The binder covers a stretch of β-strands and neighbouring loops on Hcp, the type VI secretion system tube protein from Flammeovirga. This surface mixes aliphatic and aromatic side chains with exposed backbone groups and a few charges. A 72-residue minibinder lies across it, making contact through its first and third helices.

Target sequence: MASTDEFAWKDLTVIVGGKDVGGIRGVSWKESQVKEFIYGKGDEPIGIGKGNKEPSIELKMTLGEKLALEKSLGVNSLLDVSFDVSLAYAKEQTGKQAFRYFKSVEITEDAEAFEQGDTSMEVTFPAICLGIKRS

Starting binder sequence: SYSKEALKTILIVMQYLIALHDRRKAEQGGRPLSKAQVEAILQKGKDELRRRNPSEAVVALMEEIFRGFVNS

Predicted structure:
Amino acid sequence: MASTDEFAWKDLTVIVGGKDVGGIRGVSWKESQVKEFIYGKGDEPIGIGKGNKEPSIELKMTLGEKLALEKSLGVNSLLDVSFDVSLAYAKEQTGKQAFRYFKSVEITEDAEAFEQGDTSMEVTFPAICLGIKRS
Amino acid sequence: SYSKEALKTILIVMQYLIALHDRRKAEQGGRPLSKAQVEAILQKGKDELRRRNPSEAVVALMEEIFRGFVNS
């Protein structure tokens, strides 16, 4: 039988600042690191230099969820607070699972933009963090 | 043998335990915590979960995730 092994959106659990975010509409994350060749006398590299790791996460949620989160954290803007984020990709019945933890997430933009014709009021928070743990 | 609600509770407790672990590691100059220190933190997580009458499977999963993060 084909392919119910892939994770689906329903398998995602997101905890922000110790609270379940039921209005989560999107999550993406990456950790990037610049790498450059190191050369000696010849024209072939002798090594690879590594820059700093730059972890980031982006959260998309309904406007209602944003407002609830601001109230819950006691701030006028999420720019003014640091919080942890946990993700689980877990299928209840099969035991397939993966976990991600984002240390000291701070959003870098707090913006609202809505247009006539939008089917829902959504906001996007680009953020950086101090590190990502993977399990 | 665990529900989505149990998973949410585990993750909430885990955020607290990881923060506590990292704070204590920083307080001792970045040195790894001893086995006793790790077990004490883990016990705090088990105590927090017990308020909700968890199954042994839920407690075991929380422990597995915590140990995985501490060792990563």

All structures and binding effects described here are computed, not measured. Each mutant is made from the working design, meaning the best binder so far, and is compared with it. Changes are always to the binder.

## Mutant 1: positions 7 and 15

Two changes are made in the first helix: leucine 7 to phenylalanine and glutamine 15 to tyrosine. Leu7 rests on target Ala88 and Phe99. Gln15 hydrogen-bonds to target Ser86 and to the target backbone at Ile15, Gly18 and Asp84.

Predicted affinity stays about the same, and neither change is kept. Phe7 meets target Ala90 and Phe99, while Tyr15 lies against target Gly17, Gly18 and Asp84 without glutamine's hydrogen bonds. Added ring packing may offset the missing bonds, but the two effects cannot be separated.

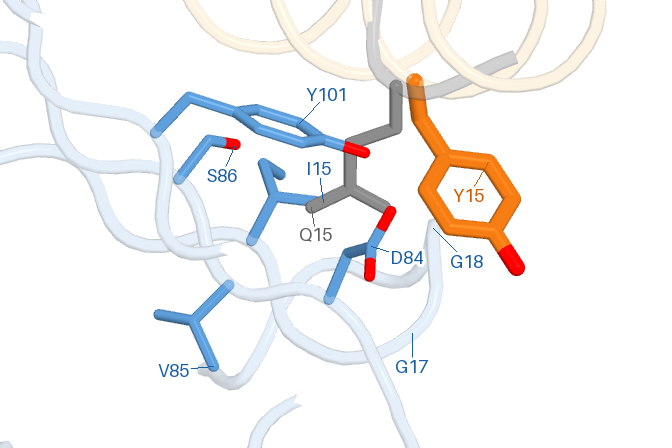
Glutamine 15 to tyrosine, with the old side chain in gray, the new one in orange, and target residues including Gly18, Asp84 and Ser86 in blue. Only one of the repeated predictions is pictured each time, with dashes for its possible hydrogen bonds; a bond that most other predictions lack is treated as absent in the text.

## Mutant 2: position 2

Changing tyrosine 2 to phenylalanine removes the hydroxyl from a residue that hydrogen-bonds to target Gln97.

This mutant is expected to bind about as well as the starting design, which remains in place. Phe2 only grazes Gln97, suggesting that the bond is worth little.

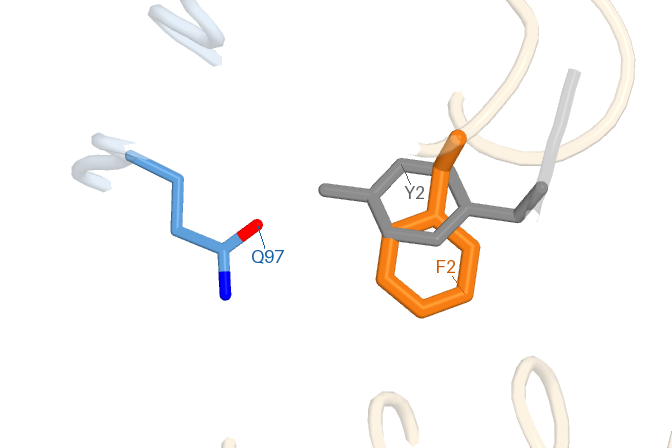
Tyrosine 2 to phenylalanine beside target Gln97.

## Mutant 3: positions 11 and 68

Leucine 11 to serine is paired with glycine 68 to histidine. Leu11 sits among target Thr13, Ile15, Ser86, Ala88 and Phe99. Gly68, in the third helix, hardly reaches target Ser135.

There is no clear predicted gain or loss, so both are set aside. Ser11 retains only the contact with target Ile15, whereas His68 rests on Ser135 and hydrogen-bonds to the backbone of target Arg134. A gain at one site could be masking a loss at the other.

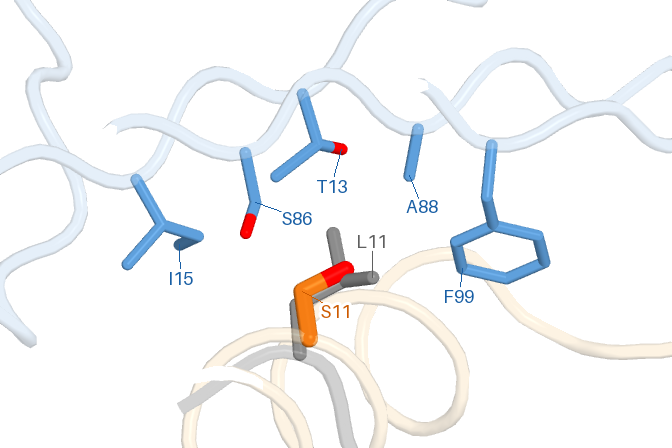
Leucine 11 to serine among target Thr13, Ile15, Ser86, Ala88 and Phe99.

## Mutant 4: positions 4 and 65

The changes are lysine 4 to asparagine and isoleucine 65 to threonine. Lys4 hydrogen-bonds to the target backbone at Lys10 and Leu12, and its own backbone bonds to target Glu92. Ile65 leans on target Phe99.

Predicted affinity holds roughly level, and the working design stands. The shorter Asn4 gives up those bonds, while Thr65 still reaches Phe99. The contacts do not explain why losing the bonds costs so little.

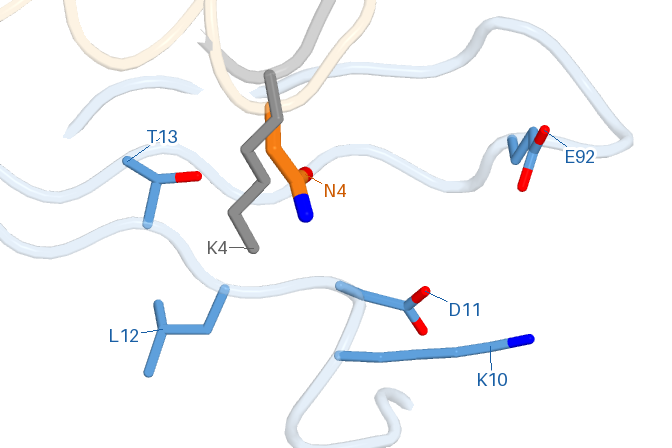
Lysine 4 to asparagine near target Lys10, Leu12, Thr13 and Glu92.

## Mutant 5: position 68

Glycine 68 to valine adds a small branched side chain where the binder only skims target Ser135.

Predicted affinity rises, and Val68 enters the working design. It packs against Ser135, and several first-helix contacts shift, including the loss of the bond from binder Tyr2 to target Gln97. Valine probably helps by filling space that glycine leaves empty, and it may also make the helix less flexible.

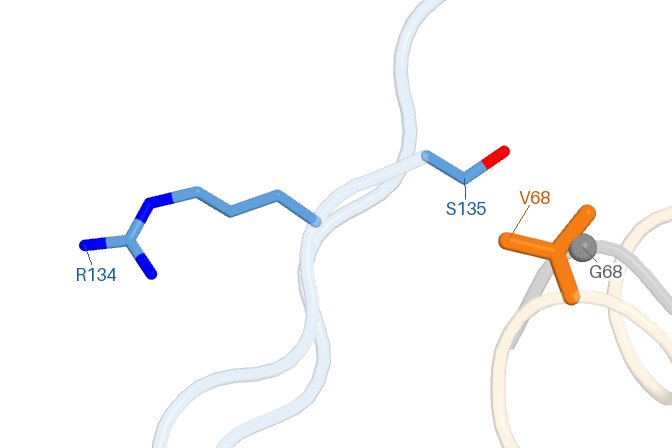
Glycine 68 to valine beside target Arg134 and Ser135.

## Mutant 6: positions 2 and 69

Tyrosine 2 to phenylalanine now accompanies phenylalanine 69 to tryptophan. Tyr2 has only marginal contact with target Glu92 and Gln97. Phe69 nestles against target Phe99, Tyr101, Lys133, Arg134 and Ser135, and its backbone bonds to Lys133.

The result is a large predicted loss, and both changes are dropped. The binder can no longer be placed reliably on the target, so no new contacts can be described. Suspicion falls on the bulkier tryptophan, since Phe2 makes little difference in mutant 2.

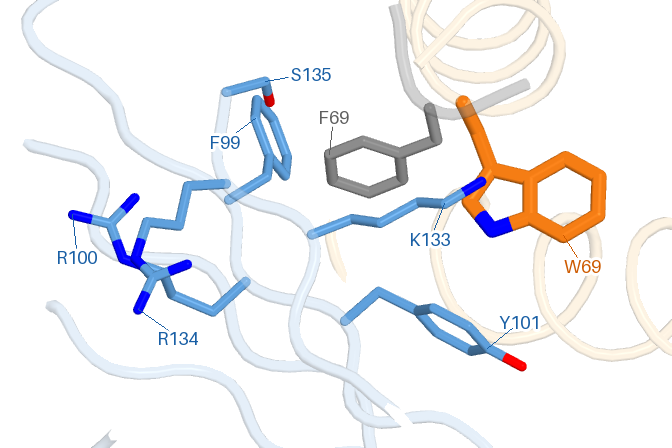
Phenylalanine 69 to tryptophan with target Phe99, Tyr101 and Lys133 through Ser135.

## Mutant 7: position 69

Here phenylalanine 69 to tryptophan is made alone, enlarging the ring that touches target Phe99, Tyr101 and Lys133 through Ser135.

Predicted affinity falls sharply, and the working design is unchanged. Again no dependable bound structure emerges. Tryptophan is thus enough to cause the predicted loss in this setting, perhaps because its double ring fits poorly among its present neighbours.

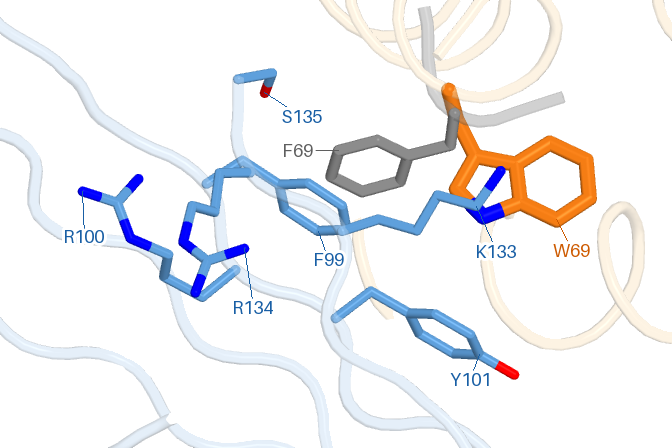
Phenylalanine 69 to tryptophan near target Phe99, Tyr101, Lys133, Arg134 and Ser135.

## Mutant 8: positions 15 and 68

This mutant combines glutamine 15 to glutamate with valine 68 to glycine. Gln15 currently bonds to target Ser86 and the backbone of target Ile15 and Gly18, and touches target Asp84. Val68 covers target Ser135.

It is expected to be a weaker binder and is not kept. Glu15 retains the bonds to Gly18 and Ser86, but loses the one to Ile15 and brings a negative charge close to Asp84. Gly68 makes no lasting contact. Repulsion plausibly contributes, although undoing the valine of mutant 5 could itself account for a loss.

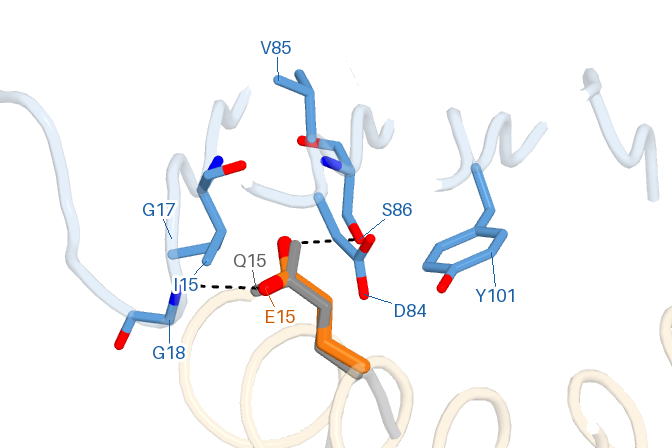
Glutamine 15 to glutamate near target Ile15, Gly18, Asp84, Ser86 and Tyr101.

## Mutant 9: position 11

Leucine 11 to lysine alters the residue surrounded by target Thr13, Ile15, Ser86, Leu87, Ala88 and Phe99.

A large predicted loss follows, so Leu11 stays. The mutant has no trustworthy bound arrangement. A likely cause is the cost of stripping water from a charged group to place it on a largely nonpolar patch. Serine, tolerated in mutant 3, is small and uncharged and would pay much less.

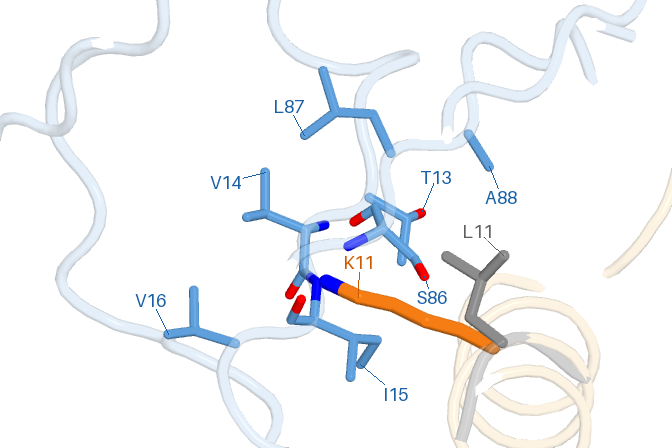
Leucine 11 to lysine, laid onto the working design's pose, with target Thr13, Ile15, Ser86, Leu87 and Ala88.

## Mutant 10: positions 8 and 15

Lysine 8 to glutamate comes with glutamine 15 to lysine. Lys8 touches target Thr13 and forms a salt bridge with target Asp20. Gln15 bonds to target Ser86 and nearby backbone.

Predicted affinity falls steeply, and the pair is discarded. How the mutant would sit is uncertain, so any explanation rests on the old contacts. Glu8 would face a like charge at Asp20, and Lys15 cannot both donate and accept hydrogen bonds as an amide does. Either or both could be responsible.

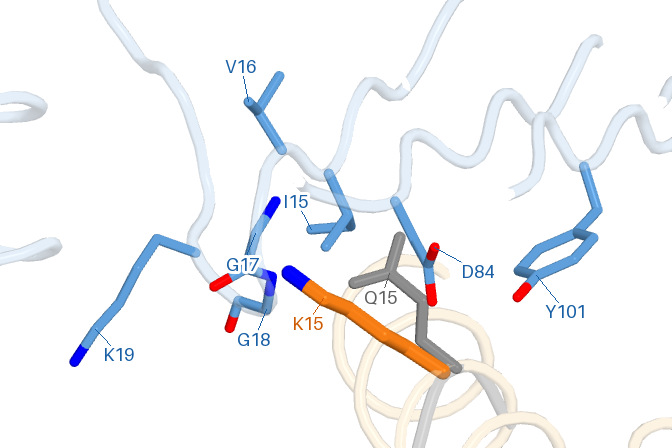
Glutamine 15 to lysine, laid onto the working design's pose, with target Ile15, Gly18, Lys19 and Asp84.

## Mutant 11: positions 65 and 69

Isoleucine 65 to glutamine and phenylalanine 69 to tryptophan lie one helical turn apart. Both old residues touch target Phe99, and Phe69 also contacts target Tyr101 and Lys133 through Ser135.

The pair brings a predicted gain and is carried forward. Gln65 stays against Phe99 and adds hydrogen bonds to Tyr101 and Ser135. Trp69 lies on Tyr101 and Lys133 and preserves the backbone bond to Lys133. Binder Met14 also reaches Tyr101, while binder Val68 loses its packing on Ser135.

Only Gln65 distinguishes this mutant from mutant 7, so the effect of Trp69 depends on its neighbour. Flexible glutamine may allow the ring room that branched isoleucine denies it. Gln65 alone is untested.

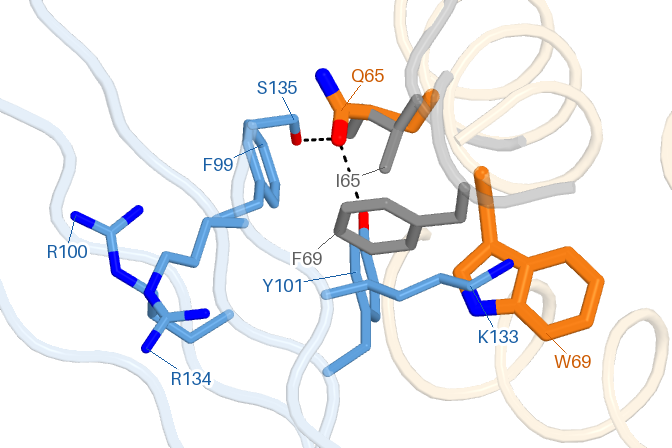
Isoleucine 65 to glutamine and phenylalanine 69 to tryptophan with target Phe99, Tyr101, Lys133 and Ser135.

## Mutant 12: positions 3 and 61

The changes are serine 3 to asparagine and leucine 61 to proline. Ser3 just brushes target Glu92, while Leu61 rests on target Gln97 and Phe99.

This is expected to be a much weaker binder, and neither change is kept. Asn3 remains at the fringe of Glu92, but Pro61 has no stable contact with the target. Proline is the likelier cause, since it removes packing and lacks the backbone NH that helps hold a helix together.

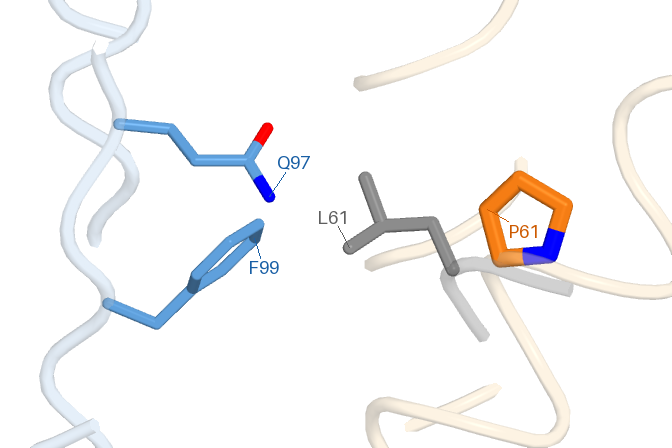
Leucine 61 to proline beside target Gln97 and Phe99.

## Mutant 13: position 15

Glutamine 15 to asparagine keeps the amide but shortens the side chain by one carbon. In the working design, Gln15 bonds to target Ser86 and the backbone of target Ile15, Gly18 and Asp84.

Predicted affinity falls, and glutamine stays. Asn15 touches Gly18 but makes none of those bonds. The amide apparently needs glutamine's length to reach its partners.

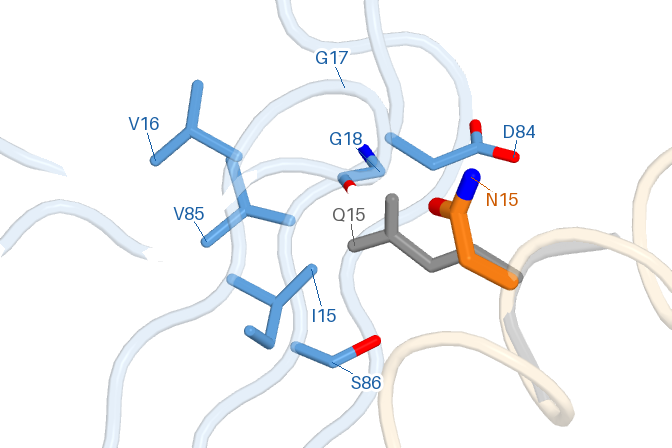
Glutamine 15 to asparagine with target Ile15, Gly18, Asp84 and Ser86.

## Mutant 14: position 61

Leucine 61 to histidine puts a polar ring where leucine meets target Gln97 and Phe99.

The outcome is a predicted loss, so Leu61 remains. His61 still touches Phe99 and hydrogen-bonds to Gln97, while binder Leu7 loses contact with target Thr13. The new bond, which must compete with water, probably does not repay the loss of leucine's nonpolar fit.

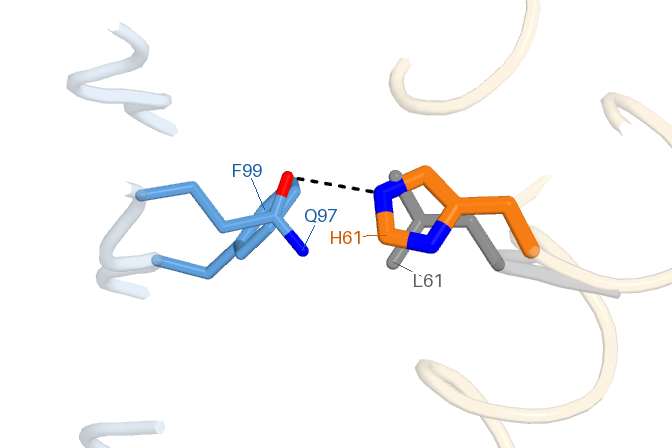
Leucine 61 to histidine beside target Gln97 and Phe99.

## Mutant 15: position 15

Glutamine 15 to isoleucine places a branched hydrocarbon at the site that bonds to target Ile15, Gly18, Asp84 and Ser86.

Predicted affinity falls a long way, and the change is rejected. Ile15 touches all these residues but hydrogen-bonds to none. Covering polar groups without offering them partners is probably costly. The tyrosine of mutant 1 also lacks the bonds, but it sits differently and comes with a second change.

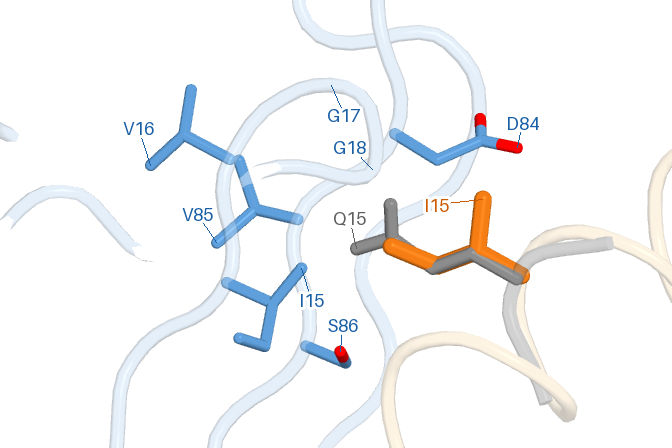
Glutamine 15 to isoleucine among target Ile15, Gly18, Asp84 and Ser86.

## Mutant 16: positions 2 and 68

Tyrosine 2 to lysine is combined with valine 68 to tryptophan. Both old residues make only glancing contact, Tyr2 with target Glu92 and Gln97, and Val68 with target Ser135.

The mutant is expected to be a stronger binder and becomes the working design. Trp68 spreads over target Tyr101, Lys133, Arg134 and Ser135. Lys2 finds no steady partner, although neighbouring binder Ser3 gains a hydrogen bond to Glu92. The broad ring contact is the more evident explanation, but neither change is tested alone.

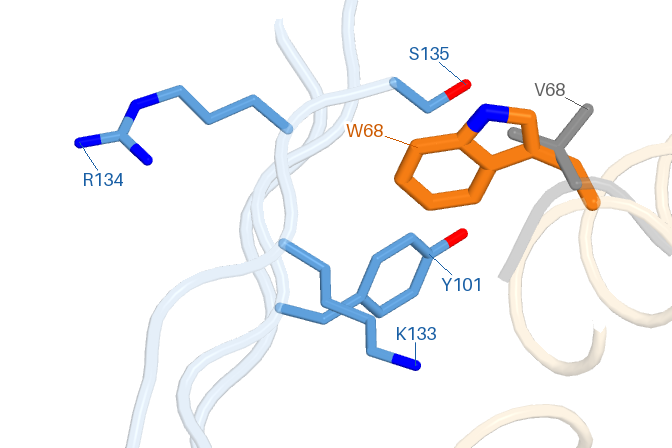
Valine 68 to tryptophan with target Tyr101, Lys133, Arg134 and Ser135.

## Mutant 17: positions 61 and 68

Leucine 61 to tyrosine accompanies tryptophan 68 to threonine. Leu61 contacts target Gln97 and Phe99, and Trp68 covers target Tyr101 and Lys133 through Ser135.

The predicted loss is large, and the working design stands. Tyr61 bonds to Gln97 but leaves Phe99, Thr68 makes no sustained contact, and some first-helix contacts are exchanged for others. Losing packing at both third-helix sites probably explains the result, though their shares are unknown.

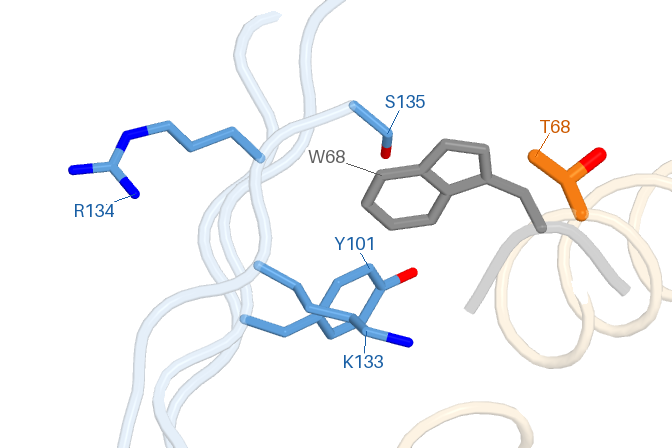
Tryptophan 68 to threonine with target Tyr101, Lys133, Arg134 and Ser135.

## The resulting design and what the target favors

The best design overall is mutant 16, with a large predicted gain in affinity over the start. It carries tyrosine 2 to lysine, isoleucine 65 to glutamine, glycine 68 to tryptophan (by way of valine) and phenylalanine 69 to tryptophan.

Final binder sequence: SKSKEALKTILIVMQYLIALHDRRKAEQGGRPLSKAQVEAILQKGKDELRRRNPSEAVVALMEEQFRWWVNS

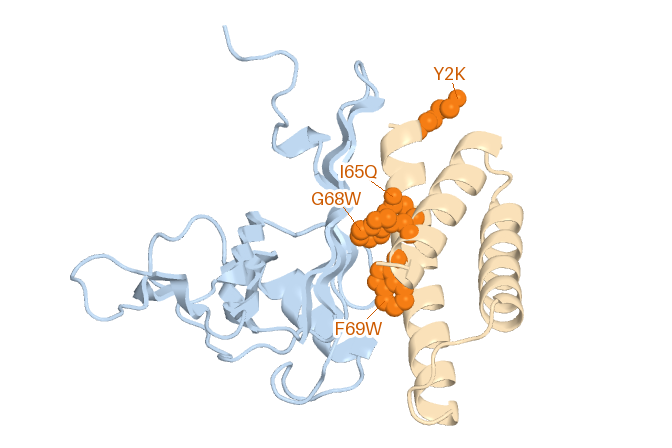
The whole final complex, with the target in pale blue, the binder in pale orange and the side chains that differ from the start as orange spheres.

On the binder's first helix, the predictions favor keeping Leu11 on the patch around target Ile15, Ala88 and Phe99, and Gln15 where its amide can reach target Ser86 and the exposed backbone. Binder Lys8 complements target Asp20, although its contribution is never isolated. Positions 2 and 4 appear more forgiving.

On the third helix, they favor nonpolar Leu61 against target Gln97 and Phe99, Gln65 bonding to target Tyr101 and Ser135, and large aromatic side chains at 68 and 69 over target Tyr101 and Lys133. Tryptophan at 69 is favored only in the company of Gln65.

The predictions argue against a lysine at binder position 11, a shorter amide or a branched hydrocarbon at 15, and Trp69 beside Ile65. At position 61, they discourage trading leucine's packing for a hydrogen bond, and probably introducing a proline as well.